# Improving a minibinder against a bacterial DUF4325 domain-containing protein

The target is a DUF4325 domain-containing protein from bacteria.

Target sequence: MRSEQVNIMVFEVAGSSICVSSDDGQIVHDRIAAALREGKKVKLSFMNVESLTSAFLNAAIGQLYGEFSEEVIRGGLSVTEMAQDDMGLLKQVVVTAKEFFRDPSRFKKAHAEALEEKDAD

Starting binder sequence: MSLEEFLDKLIEVLERLKKQYGEAAEKYIDFMIKVLESIKEKIESHSPEELLEILEEEKEKFEKKFGKNGKFAKLMREIFENIMRRLRRRIRRR

In silico complex, binder last:
Amino acid sequence: MRSEQVNIMVFEVAGSSICVSSDDGQIVHDRIAAALREGKKVKLSFMNVESLTSAFLNAAIGQLYGEFSEEVIRGGLSVTEMAQDDMGLLKQVVVTAKEFFRDPSRFKKAHAEALEEKDAD
Amino acid sequence: MSLEEFLDKLIEVLERLKKQYGEAAEKYIDFMIKVLESIKEKIESHSPEELLEILEEEKEKFEKKFGKNGKFAKLMREIFENIMRRLRRRIRRR
């Protein structure tokens, strides 16, 4: 038995079946992050969500990779009831977020090869 | 959910976002709402392929007028793509 699980309904938290803005995504993110900081597991349900954008998903989920390790997110966050087309969008958002937070300096450099001796964190 | 129902709900959300963000978002959202209302008027007289062409043309007009950069320009483009994807699914199911 898991110690504690929080069920988050995106439709209820965002207040709409149309989940397109990053500010609405931020509201969902804050609920997920609070639960993960407490060591709880989060079940994030996309039931009744009819439209998603990468702006929403990056704010809600992508930002988590800036605070939590991949291991914590993998073990602590599960996504349910998401349409298949939206799963592809989420996958892209997650890949981009992982790359950004793994080495943000790479996205700013014009001559990355000259700096290859720098350790990645 | 029908296309008309989906567009009605999307317009509701866009009106809320316009009220929330005010002047910063108004011109982008007003353009999008005009496009969505035009599509709604054409649902019964146009095929999904014709509606898709109209959306592609309106997306190009949007990008010429507002550019490709900025928070709200990017959001509206993503909404265009979301609607077009919905139409493409309808075309494939036939």
């Amino acid at each position: 038995m898991r110690s504690e699980q929080v069920n988050i309904m995106v439709f209820e938290v965002a207040g709409s079946s149309i989940c397109v803005s990053s500010d609405d995504g931020q509201i969902v993110h804050d609920r997920i992050a609070a639960a993960l900081r407490e060591g709880k597991k989060v079940k994030l349900s996309f039931m009744n969500v009819e439209s998603l954008t990468s702006a929403f998903l990056n704010a809600a989920i992508g930002q988590l990779y800036g605070e939590f390790s991949e291991e914590v997110i993998r073990g602590g966050l599960s996504v349910t009831e998401m349409a298949q087309d939206d799963m592809g969008l989420l996958k892209q958002v997650v890949v981009t977020a992982k790359e950004f937070f793994r080495d943000p300096s790479r996205f700013k450099k014009a001559h990355a090869e000259a700096l290859e001796e720098k350790d990645a964190d | 959910m029908s296309l008309e129902e989906f567009l009605d709900k999307l317009i509701e959300v866009l009106e809320r976002l316009k009220k929330q963000y005010g002047e910063a978002a108004e011109k982008y959202i007003d353009f999008m709402i005009k496009v969505l209302e035009s599509i709604k008027e054409k649902i019964e007289s146009h095929s999904p392929e014709e509606l898709l062409e109209i959306l592609e043309e309106e997306k190009e007009k949007f990008e010429k007028k507002f550019g490709k950069n900025g928070k709200f320009a990017k959001l509206m483009r993503e909404i265009f793509e979301n609607i077009m994807r919905r139409l493409r699914r309808r075309i494939r199911r036939r």

All structures and changes in binding described here are computed, not measured.

1. The first mutant is Val13Leu + Leu75Tyr. In the starting binder, Val13 on helix 1 rests against target Ile18, and Leu75 on helix 4 against target Val20. The prediction is a much looser binder than the start. No reliable bound structure emerges. Both side chains grow, so crowding is plausible, though either could be responsible. The starting design stays.

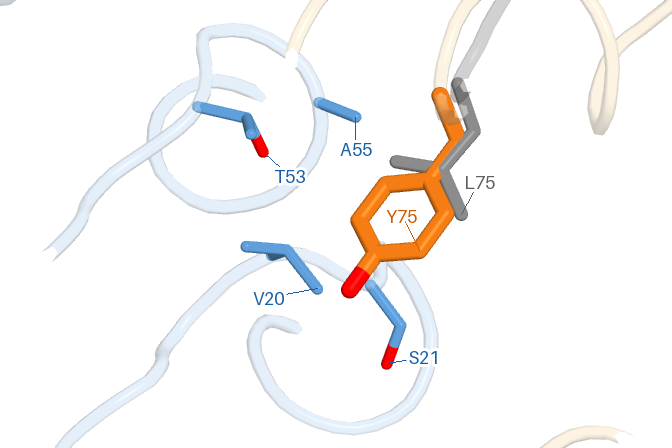
Leu75Tyr laid onto the earlier pose near target Val20, Ser21, Thr53 and Ala55, with the old side chain gray, the new one orange and target residues blue. Throughout, dashed lines are the polar contacts of just the one model drawn; the text goes by what most predictions agree on, which may be fewer bonds.

2. Glu78Leu + Arg89Tyr replaces two charged residues on helix 4. Glu78 hydrogen-bonds to the target's Ser54 side chain and the backbone of Ser54 and Ala55, while Arg89 forms a salt bridge with target Asp85. Per the model, the pair probably lowers affinity sharply. The binder cannot be placed with confidence, and the pair is dropped. Leucine's side chain cannot hydrogen-bond and tyrosine lacks a positive charge, so two polar anchors are presumably lost.

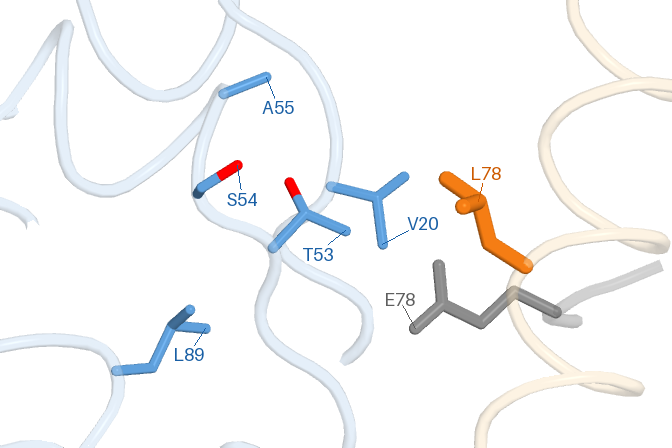
Glu78Leu beside target Thr53, Ser54 and Ala55.

3. In Glu56Lys + Asn69Lys + Leu75Asn, only Leu75 starts with a steady target contact, at Val20; Glu56 lies on helix 3 and Asn69 in a loop. The computed verdict is a probable improvement. Asn75 hydrogen-bonds to the target's Val20 backbone and Thr53, and binder Arg85 gains a salt bridge with target Asp85. Neither lysine makes a lasting contact. Asparagine may help by satisfying polar groups that leucine cannot, though its effect is not isolated. All three substitutions carry forward.

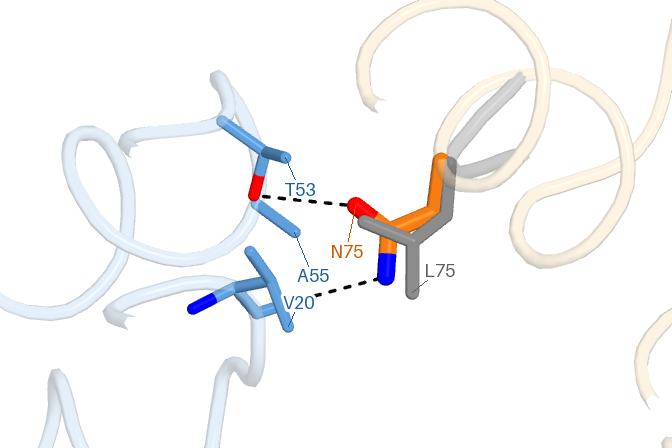
Leu75Asn near target Val20, Thr53 and Ala55, with the old binder laid onto the new pose.

4. Asn82Met + Arg85Lys alters helix 4. Asn82 hydrogen-bonds to the target's Ser51 and Leu52 backbone, and Arg85 pairs with target Asp85 and Asp86. Predicted binding goes down steeply. With no dependable complex to inspect, the reason is an inference: methionine gives up the amide's hydrogen bonds, and lysine may span two carboxylates less well than arginine. Neither is kept.

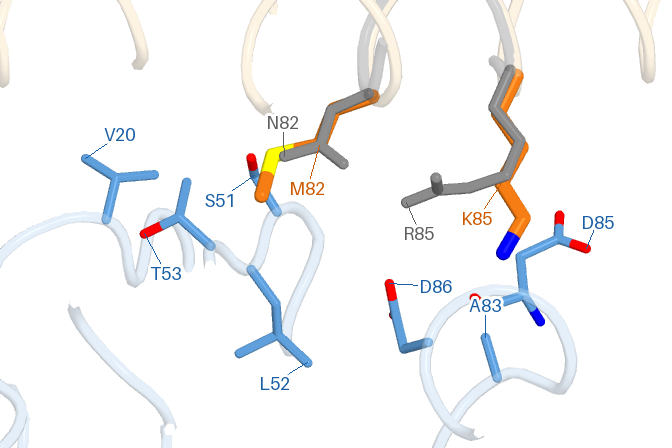
Asn82Met + Arg85Lys laid onto the earlier pose, with target Ser51, Leu52, Asp85 and Asp86.

5. Next is Leu10Met + Arg85His. Leu10 on helix 1 only grazes target Ile18, whereas Arg85 engages the two target aspartates. In the model, this mutant looks like a big step backward. Its placement is uncertain, and it is discarded. Histidine is shorter than arginine and mostly uncharged, which probably suits the acidic patch poorly, although methionine may contribute.

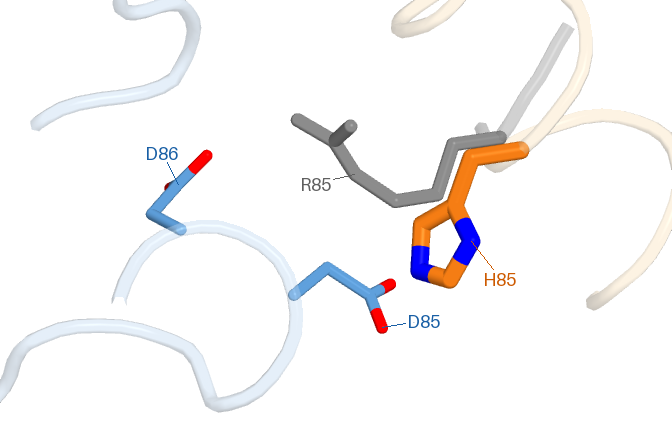
Arg85His laid onto the earlier pose beside target Asp85 and Asp86.

6. Lys9Leu is a single substitution on helix 1, where the lysine lies against target Ile18. It is predicted to be favorable for binding. Leu9 touches the same isoleucine, so the gain probably comes from giving a hydrophobic partner a fully hydrophobic neighbor. Because nothing else changes, the credit belongs to this substitution, which joins the best design so far.

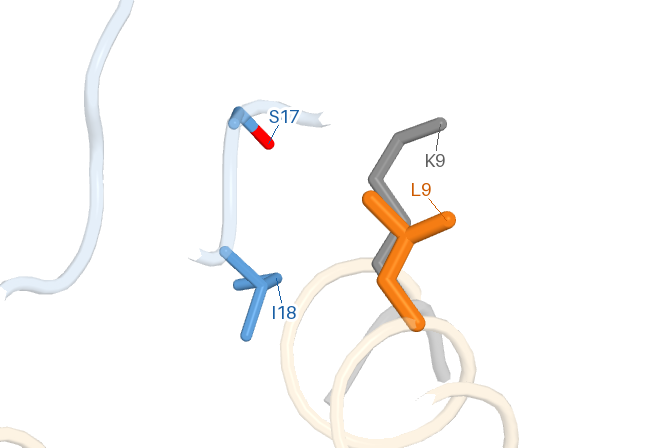
Lys9Leu beside target Ser17 and Ile18.

7. Tyr21Phe + Tyr28Gln + Asn82His spans three helices. Tyr21 hydrogen-bonds to target Asp23, Tyr28 brushes target Lys118, and Asn82 bonds to target Ser51 and Leu52. The modelled binder is likely far looser than the best design so far. It finds no convincing position and is set aside. Phenylalanine lacks the bonding hydroxyl, and histidine's ring may not reproduce asparagine's geometry, but these effects cannot be separated.

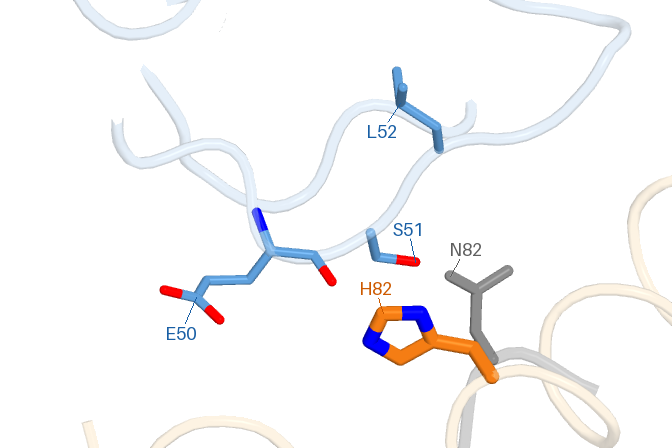
Asn82His laid onto the earlier pose near target Glu50, Ser51 and Leu52.

8. Asn75Gln + Arg85Leu changes the helix 4 residues that hydrogen-bond to target Val20 and Thr53 and pair with target Asp85 and Asp86, respectively. According to the model, it probably cuts affinity greatly. The bound arrangement is unresolved. Glutamine's extra methylene could push the amide out of register, and leucine cannot form salt bridges. Asn75 and Arg85 remain.

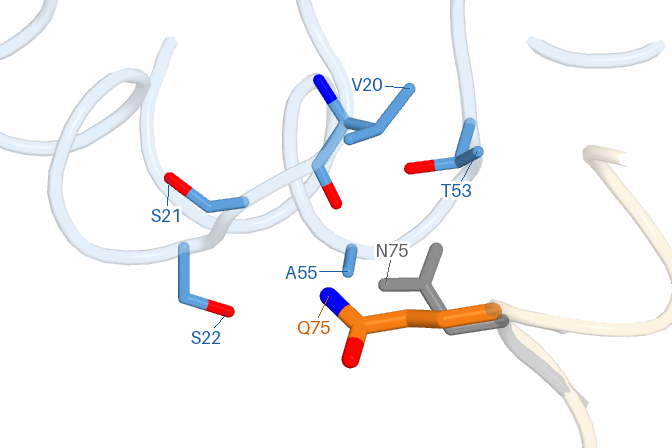
Asn75Gln laid onto the earlier pose near target Val20, Thr53 and Ala55.

9. In Phe6Tyr + Ile79Arg, the old Phe6 on helix 1 contacts target Ile18, Glu50 and Ser51, and Ile79 on helix 4 covers target Val20. The forecast is a probable severe impairment. The binder docks differently, with Tyr6 against target Phe11 and Gly15, and Arg79 bonding to the target's Asn7 backbone and pairing with its Glu12. A long, charged residue may fit badly over Val20, though the pair does not isolate that effect. The mutant is rejected despite its new contacts.

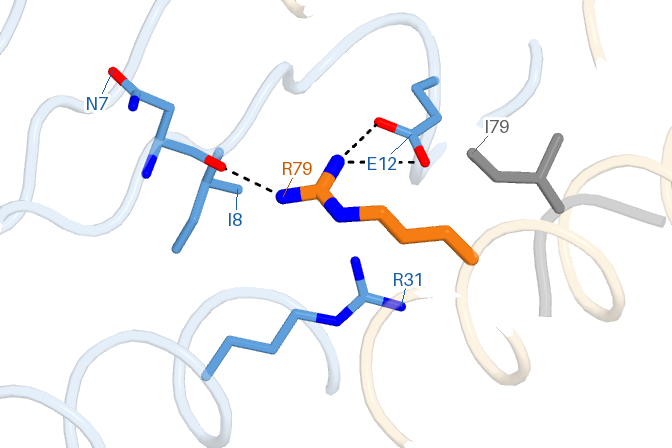
Ile79Arg near target Asn7 and Glu12, with the old binder laid onto the new pose.

10. Val13Lys + Lys71Ile adds a charge on helix 1 and removes one on helix 4. Val13 touches target Ile18, and Lys71 lies against target Lys118. Computed binding goes up. Lys13 keeps the Ile18 contact and forms a salt bridge with target Asp24, while Ile71 has no steady partner. Binder Arg16 loses its own bridge to Asp24, and Asn82 its packing against target Ser51. Lysine's greasy stem and charged tip may suit position 13, and separating like charges at 71 could also help. Both are kept.

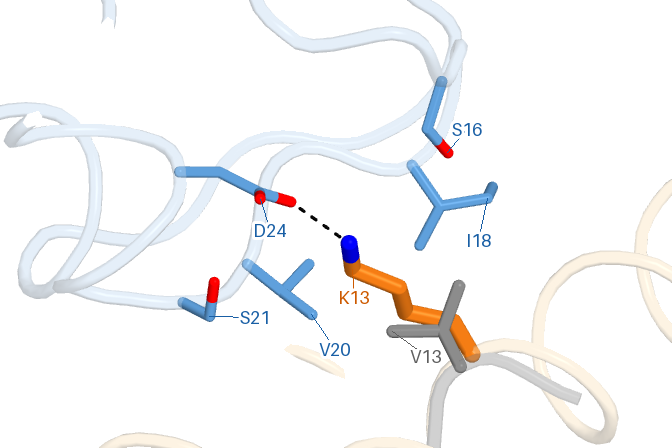
Val13Lys with target Ile18, Ser21 and Asp24.

11. Lys27Ile + Arg89Tyr replaces a helix 2 lysine with no regular target contact and an arginine paired with target Asp85. As modelled, the mutant looks like a major setback. It yields no trustworthy complex and is dropped. Both mutants containing Arg89Tyr have fared badly, which suggests that this salt bridge matters, although neither tests it alone.

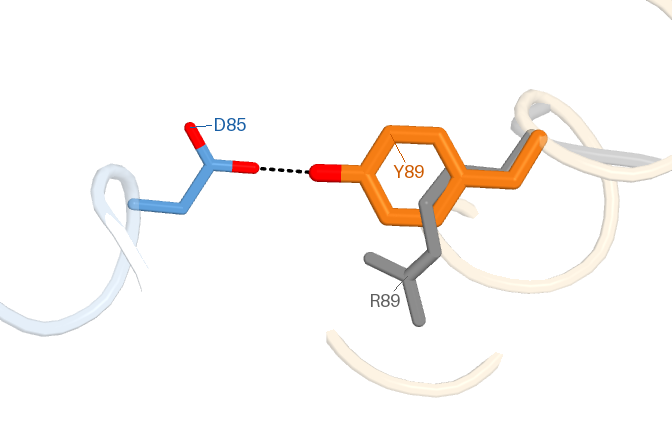
Arg89Tyr beside target Asp85.

12. Phe66Ala changes a helix 3 residue that makes no consistent contact with the target. The substitution is computed to be unfavorable for binding. Ala66 makes no such contact either, so the interface does not explain the result. The ring may support the binder's own fold, and Phe66 stays.

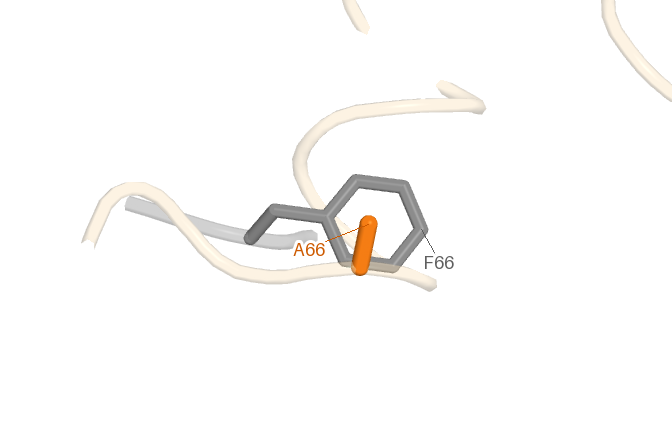
Phe66Ala, with no target residue close enough to draw.

13. Leu9Tyr + Lys69Arg revisits two substituted positions. Leu9 sits against target Ile18, and loop residue Lys69 now reaches target Asp121. Binding is expected to be much looser than for the best design so far. No clear docking is found, and neither change is retained. Tyrosine may be too bulky beside Ile18, though a cost from arginine cannot be excluded.

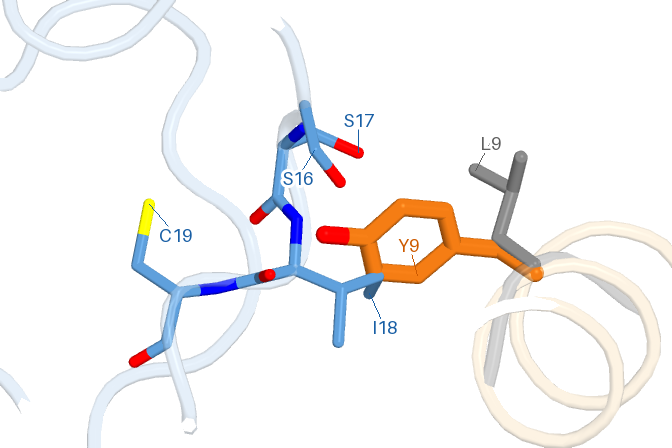
Leu9Tyr laid onto the earlier pose near target Ser16, Ser17, Ile18 and Cys19.

14. Tyr21Thr + Ile79Ser introduces two small polar residues. By now Tyr21 only skims target Ser22 and Asp23, while Ile79 still meets target Val20. The model suggests that this lowers affinity substantially. It cannot settle on a bound structure, and the pair is discarded. Serine, like arginine before it, plausibly deprives Val20 of a hydrophobic partner, though threonine may share the blame.

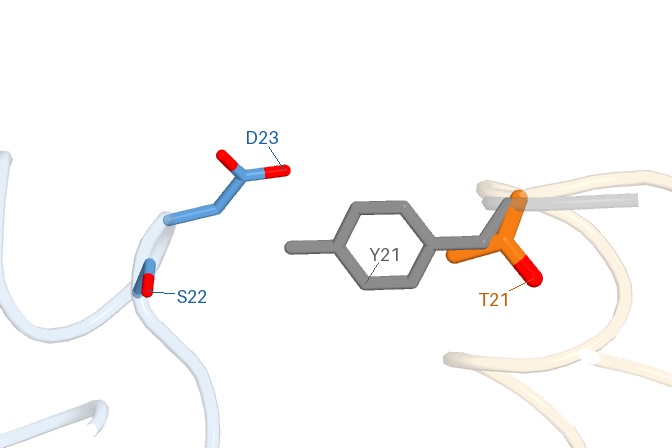
Tyr21Thr laid onto the earlier pose beside target Ser22 and Asp23.

15. Phe6Val + Leu9Ile + Lys13Leu changes three helix 1 residues around target Ile18. Phe6 also touches target Glu50 and Ser51, and Lys13 pairs with target Asp24. A large impairment is the predicted result. No credible complex appears, so the best design so far stands. All three replacements are hydrophobic, but that seems insufficient: valine covers less surface, isoleucine branches differently, and leucine forfeits the salt bridge.

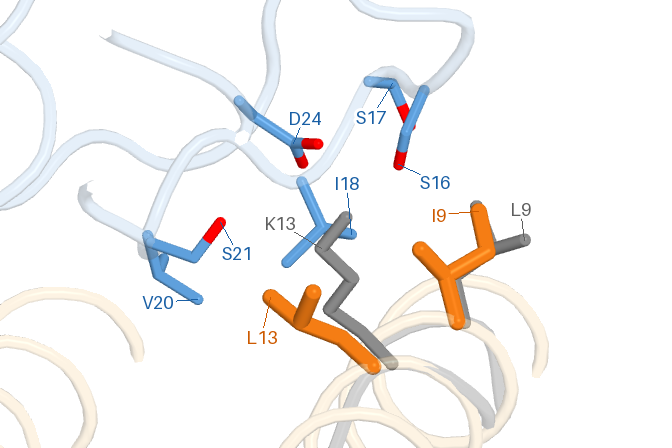
Lys13Leu + Leu9Ile laid onto the earlier pose, with target Ile18, Ser21 and Asp24.

16. Leu9Tyr + Glu78Lys + Arg86Tyr involves helices 1 and 4. Leu9 contacts target Ile18, Glu78 hydrogen-bonds to target Ser54, and Arg86 forms a salt bridge with target Glu50. Modelled binding falls a long way. The binder's position is undetermined, and the mutant is dropped. Lysine cannot accept hydrogen bonds as glutamate does, and Tyr86 removes a charge pair, so several losses may add up.

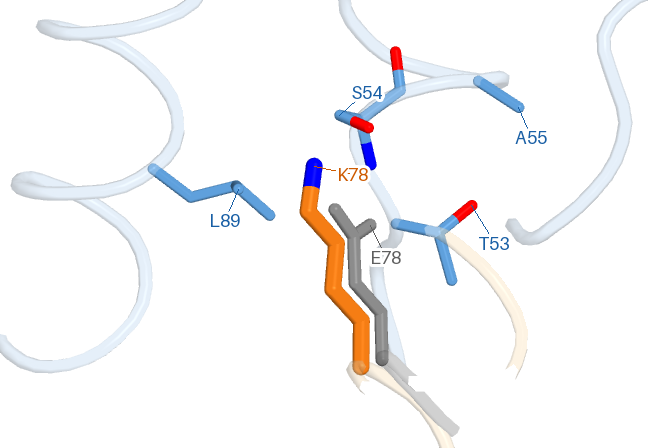
Glu78Lys laid onto the earlier pose near target Thr53, Ser54 and Ala55.

17. Phe6Tyr + Leu17Ile lies within helix 1, where Phe6 meets target Ile18, Glu50 and Ser51, and Leu17 meets target Ser21. In the prediction, this mutant looks like an improvement. Tyr6 retains the ring's contacts and adds a hydrogen bond to Ser51, while Ile17 still touches Ser21. The new bond is a plausible reason, though isoleucine may help. The result also points toward Ile79Arg as the trouble in mutant 9. Both substitutions carry forward.

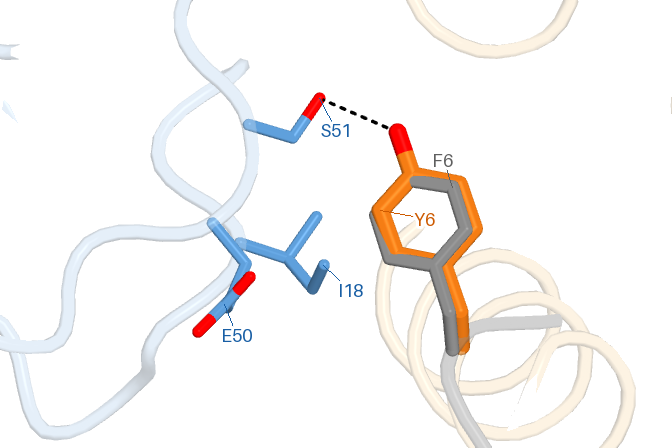
Phe6Tyr with target Ile18, Glu50 and Ser51.

18. Tyr21Arg + Ile79Trp replaces the tyrosine lightly touching target Ser22 and Asp23 and the isoleucine against target Val20. The pair is predicted to be strongly unfavorable for binding. It gives no well-defined complex and is not kept. Tryptophan is hydrophobic but may be too large for this space, and arginine's share is unknown.

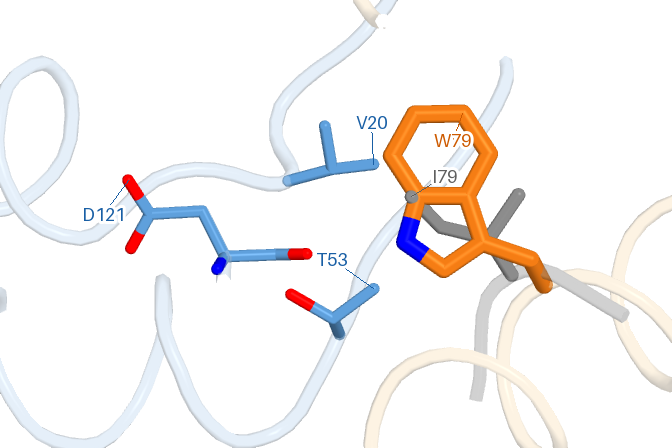
Ile79Trp near target Val20, Thr53 and Asp121.

The overall best design is mutant 17, which is predicted to bind far better than the start and has a confidently modelled interface. It carries Phe6Tyr + Lys9Leu + Val13Lys + Leu17Ile + Glu56Lys + Asn69Lys + Lys71Ile + Leu75Asn.

Final binder sequence: MSLEEYLDLLIEKLERIKKQYGEAAEKYIDFMIKVLESIKEKIESHSPEELLEILKEEKEKFEKKFGKKGIFAKNMREIFENIMRRLRRRIRRR

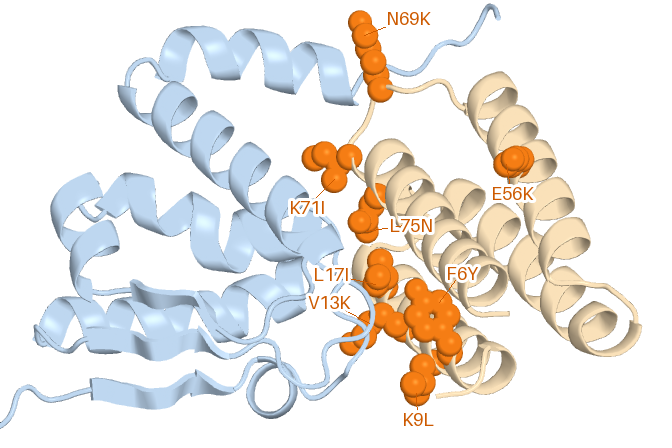
The whole final complex, with the target pale blue, the binder pale orange and side chains that differ from the start as orange spheres.

The predictions favor a binder that grips this target with helices 1 and 4. On helix 1, Tyr6, Leu9, Leu10 and Lys13 surround target Ile18, and Ile17 rests on target Ser21. Leucine at 9 is the only gain shown in isolation. At 6 and 13, the favored side chains combine packing with a polar tip, directed at target Ser51 and Asp24 respectively. Nearby, Gln20 hydrogen-bonds to target Asp23.

On helix 4, the predictions favor a medium-sized hydrophobic residue, Ile79, against target Val20, flanked by hydrogen-bonding side chains. Asn75 serves the target's Val20 backbone and Thr53, Glu78 its Ser54, and Asn82 its Ser51 and Leu52 backbone. Arginines at 85 and 89 meet target Asp85, and Arg86 meets target Glu50. At the helix's other end, Ile71 contacts target Leu115 in the final complex, and loop residue Gly70 makes a backbone hydrogen bond to target Ala114.

The predictions disfavor replacing those asparagines, the glutamate or the arginines, even with similar residues. They also argue against charged, small polar or very large residues at 79, tyrosine at 9 or 75, leucine at 13, and trimming Phe66 to alanine. Except for the last, these cautions come from combined substitutions, so each is a likely risk whose individual cost is unknown.